The surface we are looking at is a patch of helices and connecting loops on a LexA repressor DNA-binding domain-containing protein from Streptomyces. Small alanines lie among polar and charged side chains, and an antibody Fv covers them with loops from both chains.

Here is the target: MGRYREYLTERQEQILRHIRMAITGQGDAPTVAELAAAMGMQPSSLHYQLRELETKGAIVREPHRHRGIRLA

And here is the starting binder: VH: EVQLVQSGAEVKKPGESLKISCKGSGYTFTKSTIGWVRQMPGKGLEWMGIIMILLGITRYSPSFQGQVTISADKSITTAYLQWSSLKASDTAMYYCARKKMGSSRIYWGQGTLVTVSS VL: DIVMTQTPLSSPVTLGQPASISCRSSQSLHLEDEATFLSWLQQRPGQPPRLLIYDASNRFSGVPDRFSGSGAGTDFTLKISRVEAEDVGVYYCMQMVQLPVTFGGGTKVEIK

The predicted pose of the binder on its target:
């Protein structure tokens, strides 16, 4: 469960923190566009980081949903 | 119903400070992203920046970075746009616009006319 | 920055006839597994902008069905099937796929 944090970059931990804040604060995940804006990143760079987070087991993405990011 | 009510028109001199407001009702303020848009007389729309209330994050257009300050007061559900030293070229209509995080539906304020002249 | 190019700049139209406004973006407005972040705004004379279409093709609440949006990727169209006097104003496309948010230069619709 906590093993993925040993492999996360600082940037990936910041991304995960923002996802967690959105879910706890509004009850739903942010869109990729909103998360990229919050992180000061281009959307393509964020997509890469989200794939890395998914591979590391930190998030789960639901197919065909705009707000399909969930915490693992 | 979502409503954004902006502060009234302003007539200022160059060098003066100004803070205009955008008060929202009919939605959860903390779930909002509030943007500011400039429209110079007879011109199109220019995005100035946003504040993402829940995340506490402000982002500016490069053209406006360092020129204005965007802020909010959660206790009165109000967003602000602020200049420390106005220029005549700041004469314009200023709109606030709101969307909920995760939504593409945008609501607009009525606008605040700012006139800066000697 | 994503550049938004609108054509035409001015669209004089006979009442009851259609109008068509084009918006072209310098980059795709579609994100993987997300909507296309293209909106259309209407600004009537002396009024604030109002949302007409979001996500390229969805009409906002209260917008008449004579307004329709279409397109994908980089090429988008707003159509008014039968122009009415109240449709006079300036129309803008807007992208929210990435910061900075950018607008098209506007298309003035007027009755000839």
């Amino acid at each position: 469960m906590g093993r993925y944090r040993e492999y996360l970059t600082e940037r990936q931990e910041q991304i995960l923190r923002h996802i967690r804040m959105a879910i706890t604060g509004q009850g739903d995940a942010p869109t990729v566009a909103e998360l990229a804006a919050a992180m000061g990143m281009q959307p393509s760079s964020l997509h890469y980081q989200l794939r890395e987070l998914e591979t590391k087991g930190a998030i789960v993405r639901e197919p065909h949903r705009h707000r399909g990011i969930r915490l693992a | 119903e979502v409503q954004l009510v902006q502060s009234g028109a302003e007539v200022k001199k160059p060098g003066e400070s100004l803070k205009i407001s955008c008060k929202g009702s009919g939605y959860t303020f903390t779930k909002s992203t509030i943007g500011w848009v400039r429209q110079m007389p007879g011109k199109g729309l220019e995005w100035m920046g946003i504040i993402m209330i829940l995340l506490g994050i402000t982002r500016y257009s490069p053209s406006f970075q360092g020129q204005v300050t965007i802020s909010a007061d959660k206790s009165i559900t109000t967003a602000y746009l602020q200049w420390s030293s106005l220029k005549a070229s700041d004469t314009a209509m200023y709109y606030c616009a709101r969307k909920k995080m995760g939504s593409s539906r945008i609501y607009w304020g009525q606008g605040t006319l700012v006139t800066v002249s000697s | 920055d994503i550049v938004m190019t609108q054509t035409p700049l001015s669209s004089p139209v006979t009442l009851g006839q259609p109008a068509s406004i084009s918006c072209r973006s310098s980059q795709s407005l579609h994100l993987e597994d997300e909507a296309t972040f293209l909106s259309w705004l209407q600004q009537r004379p002396g009024q604030p902008p109002r949302l007409l279409i979001y996500d390229a093709s969805n009409r906002f609440s209260g917008v008449p069905d004579r307004f329709s949006g279409s397109g994908a990727g980089t090429d988008f169209t707003l159509k008014i099937s039968r122009v009415e006097a109240e449709d006079v104003g300036v129309y803008y496309c807007m992208q929210m796929v990435q910061l900075p948010v950018t607008f098209g230069g506007g298309t003035k619709v007027e009755i000839k």

Numbering runs sequentially along each chain, without an antibody numbering scheme. Every structure and binding change here is computed, with nothing measured at the bench. Each round makes one or two swaps in the best design so far, which we'll call the template.

## Round 1: Heavy 101 and 102

Should heavy p.Met101Ile and p.Gly102Tyr be adopted, the target is predicted to be held more weakly. In the template's CDR-H3, Met101 rests against target Gln26, and the Gly102 backbone hydrogen-bonds to target Glu34 and Arg67. The variant has no reliable pose, and we cannot tell which swap is responsible.

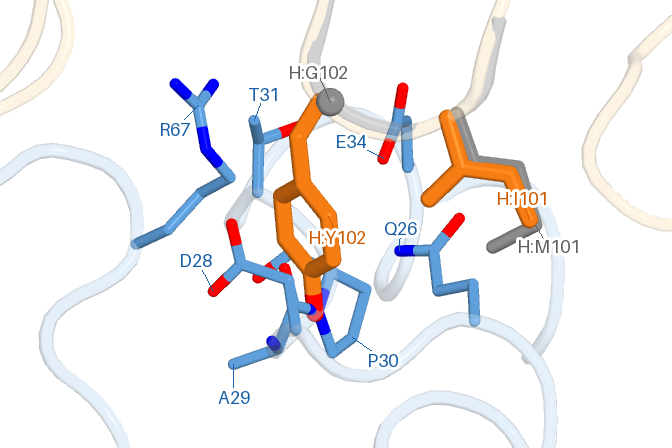
Heavy p.Met101Ile and p.Gly102Tyr overlaid on the template pose, with old side chains gray, new ones orange, and target residues, including Gln26, Glu34 and Arg67, blue. Each close-up shows one of several predicted models, with close polar atoms joined by dashes; the text goes by what most predictions agree on, which may be fewer bonds.

## Round 2: Light 32 and 33

Next is light p.Glu32Gln with p.Asp33Ile: a predicted regression from the template. In CDR-L1, Glu32 forms a salt bridge with target Arg51, while Asp33 only grazes target Arg65 and His66. Losing the bridging charge is a plausible cause, but the swaps come together and the new contacts are uncertain.

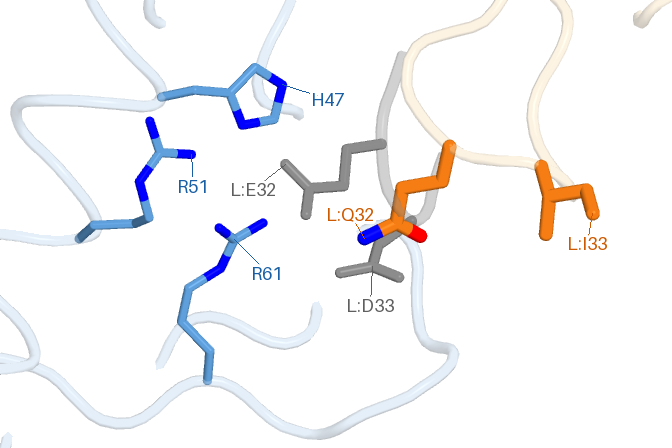
Light p.Glu32Gln and p.Asp33Ile overlaid on the template pose, near target His47, Arg51 and Arg61.

## Round 3: Light 33

Introduced alone, light p.Asp33Gly impairs predicted binding. The aspartate's glancing contacts with target Arg65 and His66 hardly explain that, and the model cannot place the variant with confidence.

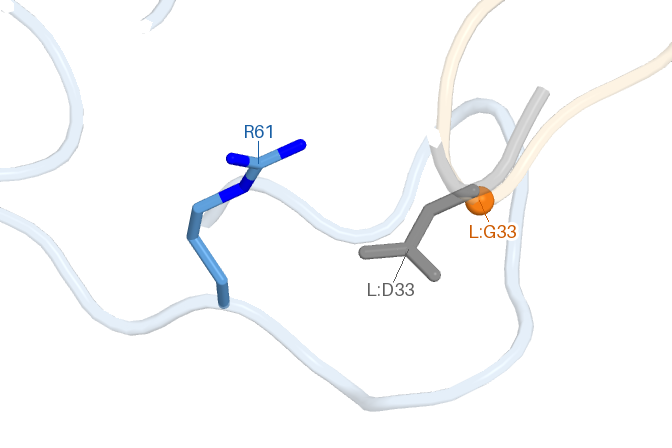
Light p.Asp33Gly overlaid on the template pose, near target Arg61.

## Round 4: Light 31

By the model's reckoning, the light p.Leu31His variant is a weaker binder than the template. This CDR-L1 leucine lies against target Val32, Ala33 and Pro43, all nonpolar. A polar ring probably suits that patch less well, though we have no dependable pose to check.

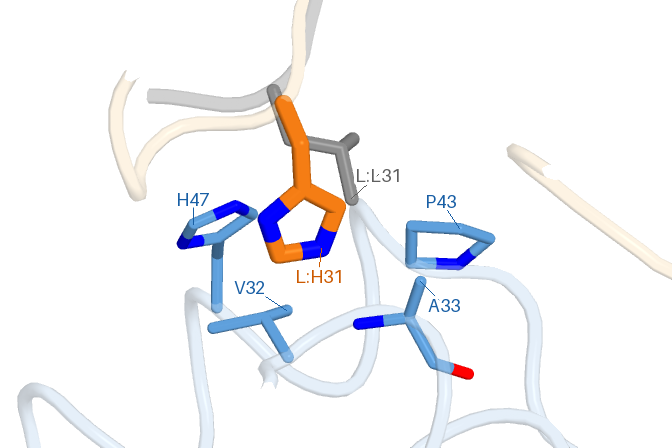
Light p.Leu31His overlaid on the template pose, near target Val32, Ala33 and Pro43.

## Round 5: Heavy 54

With heavy p.Leu54Ile, the target is expected to be held more tightly. In CDR-H2, leucine touches target Ala22 and Gly25, whereas isoleucine meets target Met21 and Gln26. Heavy Leu55 lets go of target Met21, but heavy Met52 gains target Glu34, and heavy Met101 reaches target Pro30 and hydrogen-bonds through its backbone to target Gln26.

Isoleucine branches closer to the backbone, so the same nonpolar bulk in another shape may seat the loops better. This variant becomes the template.

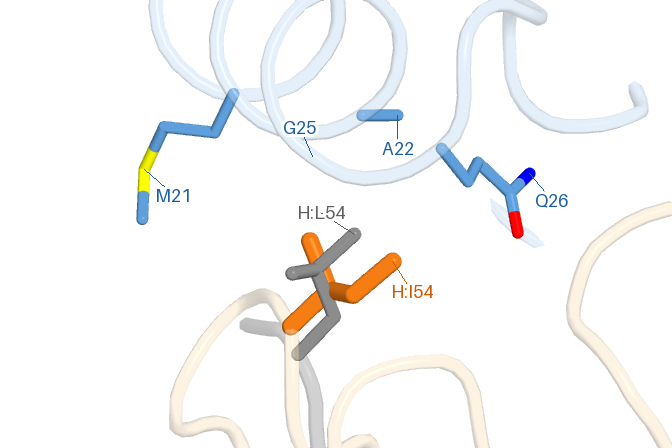
Heavy p.Leu54Ile beside target Met21, Ala22, Gly25 and Gln26.

## Round 6: Heavy 101 and light 31

Now heavy p.Met101Lys with light p.Leu31Lys: a large predicted regression. The methionine lies against target Gln26 and Pro30, and the leucine against target Val32, Ala33 and Pro43. No trustworthy pose emerges, but either lysine could be costly, since burying a charge strips away its water.

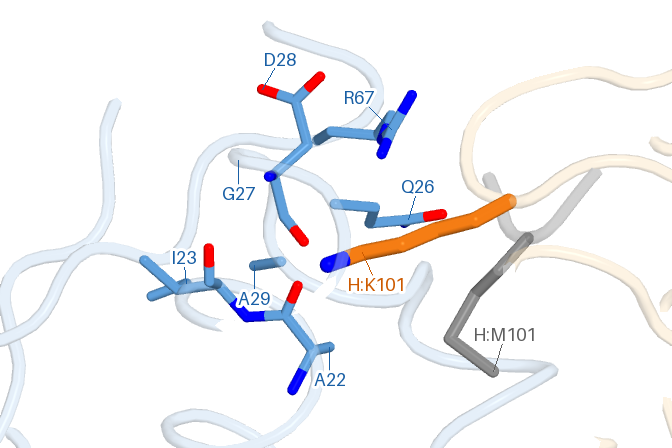
Heavy p.Met101Lys overlaid on the template pose, near target Gln26, Asp28 and Arg67.

## Round 7: Heavy 101

When introduced by itself, heavy p.Met101Tyr severely impairs modelled binding. Methionine's flexible chain fits against target Gln26 and Pro30, where a broad, rigid ring may not. That is an inference, because the variant's placement is unresolved.

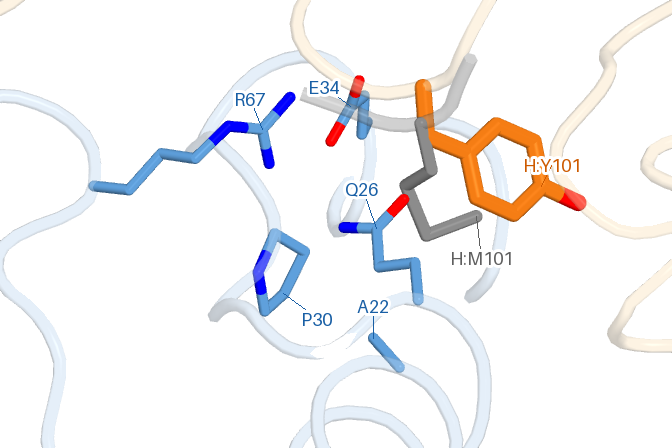
Heavy p.Met101Tyr with target Gln26, Pro30 and Glu34.

## Round 8: Heavy 55 and light 97

The model reckons heavy p.Leu55Gln with light p.Val97Ile a far weaker binder. Leu55 in CDR-H2 leans on target His18, while Val97 in CDR-L3 just brushes target Ala33 and Pro43. Added polarity at the first or crowding at the second could be responsible, and there is no firm pose to consult.

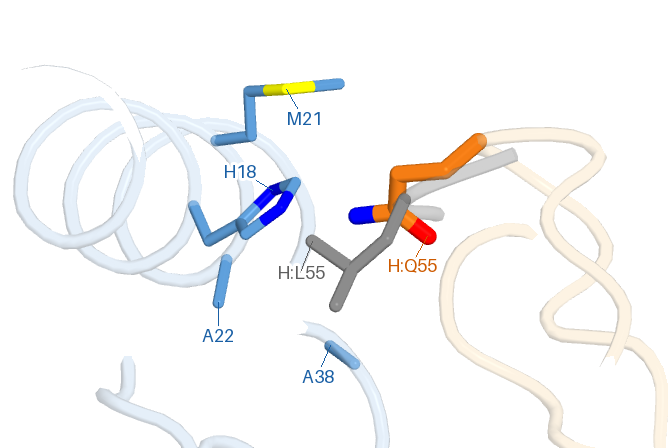
Heavy p.Leu55Gln overlaid on the template pose, near target His18 and Met21.

## Round 9: Heavy 33

Should we adopt heavy p.Thr33Ile, the target is predicted to be held far more tightly. This CDR-H1 threonine makes no consistent contact, whereas isoleucine reaches target Glu34. Even glutamate has a nonpolar stem, which the larger side chain may cover.

Elsewhere, light Glu34 gains a hydrogen bond to the target Ala33 backbone, heavy Met101 loses its hydrogen bond to target Gln26, and light Leu31 leaves target Val32. We carry this swap forward.

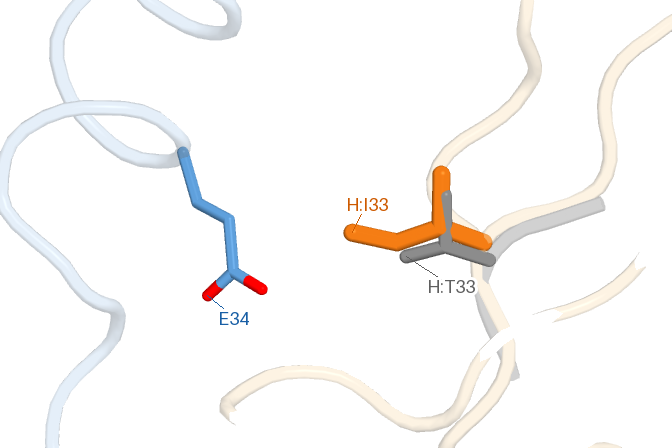
Heavy p.Thr33Ile beside target Glu34.

## Round 10: Light 99

Here is light p.Leu99Phe: a computed step down from the template. In CDR-L3, both side chains sit against target Ala37, so the contacts do not explain the difference.

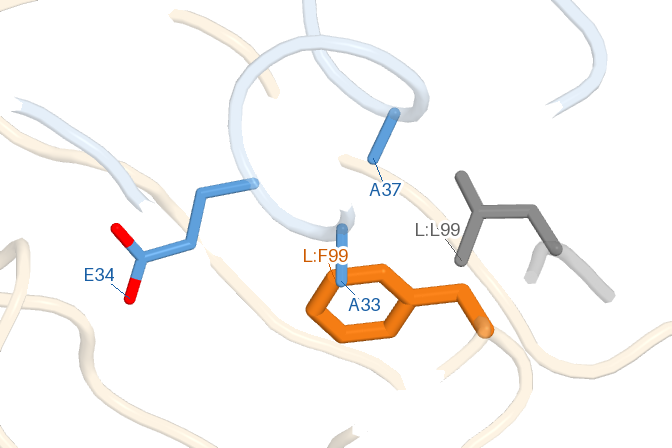
Light p.Leu99Phe beside target Ala33, Glu34 and Ala37.

## Round 11: Heavy 57 and 102

Introduced together, heavy p.Ile57Val and p.Gly102Arg improve predicted binding. In CDR-H2, the shorter valine keeps target Ala38 but gives up target His18. In CDR-H3, arginine retains glycine's backbone hydrogen bond to target Glu34, lies along target Asp28 and Thr31, and hydrogen-bonds to the target Ala29 backbone. Heavy Ile54 also picks up target Gly25.

Arginine's reach and hydrogen-bond donors plausibly suit this target loop, but neither swap is tested alone. Both enter the template.

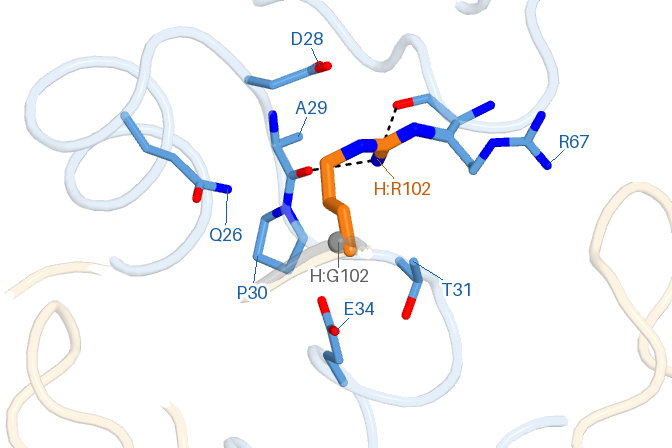
Heavy p.Gly102Arg beside target Asp28, Ala29, Thr31 and Glu34.

## Round 12: Light 33

By the model's reckoning, light p.Asp33Gly on this template gives about as good a binder. Aspartate skims target Arg61 and Arg67, glycine skims target His66, and light Gln98 gains a hydrogen bond to target Gln42. Set beside round 3, this suggests that a swap's effect depends on its background. The template keeps aspartate.

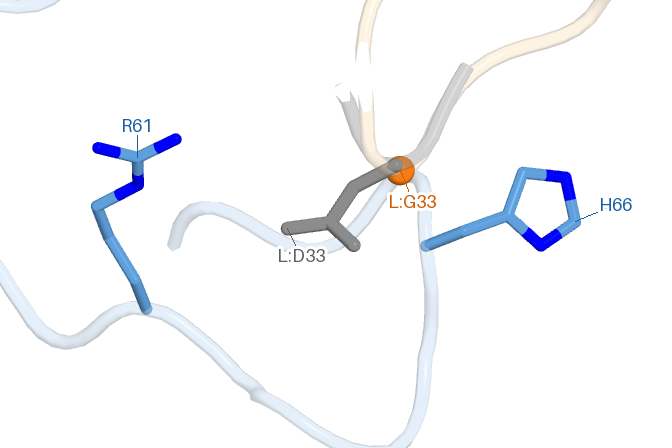
Light p.Asp33Gly near target Arg61 and His66.

## Round 13: Heavy 59

With heavy p.Arg59Lys, the target is expected to be held about equally tightly. The CDR-H2 arginine hydrogen-bonds to the backbone of target Ala37 and Ala38, while lysine simply rests on the latter. Another long, positive side chain apparently serves without those bonds. Arginine stays.

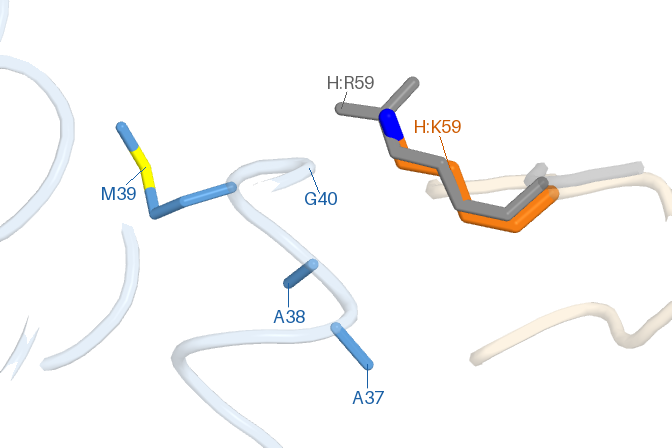
Heavy p.Arg59Lys beside target Ala37 and Ala38.

## Round 14: Light 99

Next comes light p.Leu99Gly: a steep predicted regression. Glycine removes the side chain covering target Ala37 and may loosen the loop, though the model settles on no pose. Together with the phenylalanine result, this suggests that leucine's size and shape matter.

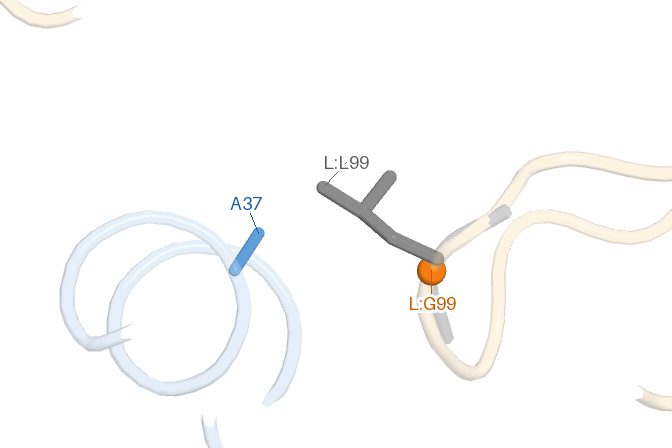
Light p.Leu99Gly overlaid on the template pose, near target Ala37.

## Round 15: Heavy 99 and 102

When introduced into this binder, heavy p.Lys99Arg and p.Arg102Val greatly impair computed binding. Lys99 in CDR-H3 forms a salt bridge with target Glu34, and heavy Arg102 engages target Asp28, Ala29 and Thr31. The bulkier charged group might disturb the bridge, or valine might fall short of the loop. The pose is uncertain and the effects are inseparable.

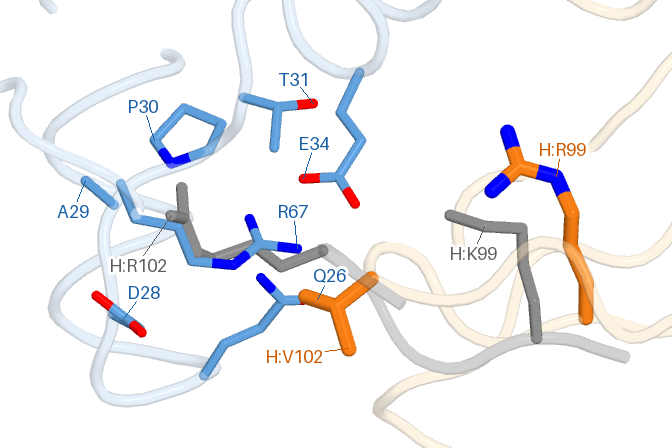
Heavy p.Lys99Arg and p.Arg102Val with target Asp28, Ala29, Thr31 and Glu34.

## Round 16: Light 34

The model rates the light p.Glu34Asp variant about level with the template. This CDR-L1 glutamate touches target Thr31 and Val32 and hydrogen-bonds to the backbone of target Val32 and Ala33. The shorter aspartate keeps only the bond to target Val32, but adds a salt bridge with target Arg67, which may compensate. We keep glutamate.

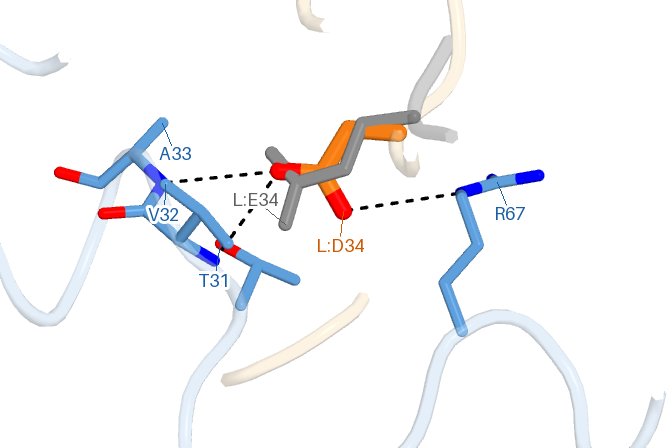
Light p.Glu34Asp beside target Thr31, Val32, Ala33 and Arg67.

## Round 17: Heavy 59 and light 33

Should heavy p.Arg59His and light p.Asp33Gln be adopted, the predicted hold on the target is far weaker. Histidine, shorter and mostly neutral, may miss target Ala37 and Ala38, where arginine bonds. But glutamine also removes a charge near target Arg61 and Arg67. No convincing pose emerges, and neither swap can be singled out.

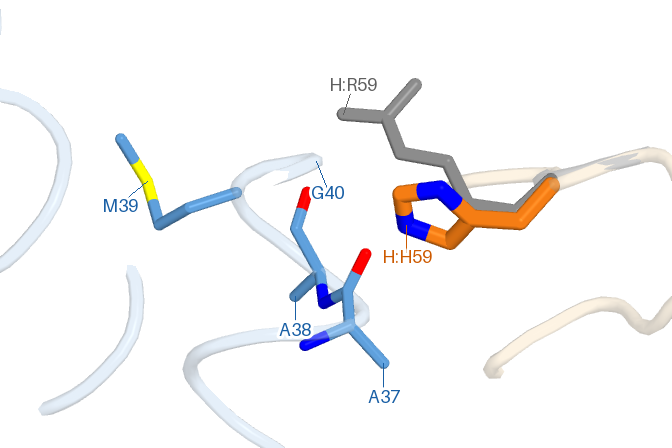
Heavy p.Arg59His overlaid on the template pose, near target Ala37 and Ala38.

## What this target wants

The best design carries heavy p.Thr33Ile, p.Leu54Ile, p.Ile57Val and p.Gly102Arg. Its interface is confidently modelled, and it is predicted to bind far better than the start.

Here is its sequence: VH: EVQLVQSGAEVKKPGESLKISCKGSGYTFTKSIIGWVRQMPGKGLEWMGIIMIILGVTRYSPSFQGQVTISADKSITTAYLQWSSLKASDTAMYYCARKKMRSSRIYWGQGTLVTVSS VL: DIVMTQTPLSSPVTLGQPASISCRSSQSLHLEDEATFLSWLQQRPGQPPRLLIYDASNRFSGVPDRFSGSGAGTDFTLKISRVEAEDVGVYYCMQMVQLPVTFGGGTKVEIK

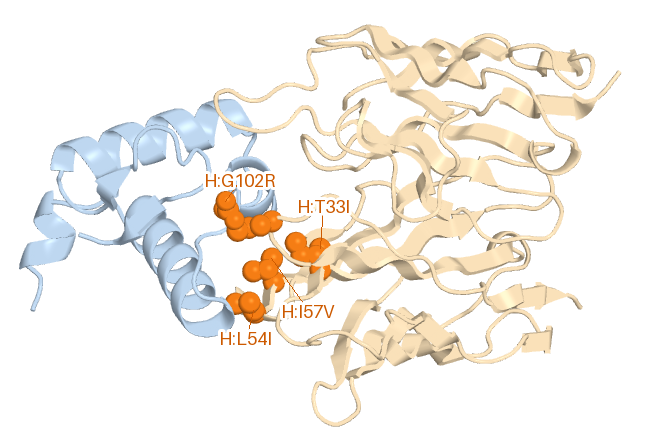
The final complex, with the target pale blue, the binder pale orange, and side chains that differ from the start as orange spheres.

On the heavy chain, the predictions favor surrounding target Glu34 with nonpolar Ile33 and Met52 and positive Lys99. They favor Ile54 against the helix bearing target Met21 and Gln26, and flexible Met101 beside target Pro30. Heavy Val57 and Arg102 are favored as a pair, with arginine following the target loop. Heavy 59 accepts arginine or lysine.

On the light chain, they favor leucines at 31 and 99, against the target's small nonpolar residues, and either acidic side chain at 34. Light Glu32, opposite target Arg51, and heavy Leu55, against target His18, look worth keeping, though that evidence, like that for heavy Lys99, comes from paired swaps.

The predictions argue against tyrosine at heavy 101, histidine at light 31, and glycine or phenylalanine at light 99. More tentatively, they discourage putting a charge where methionine or leucine now lies against the target.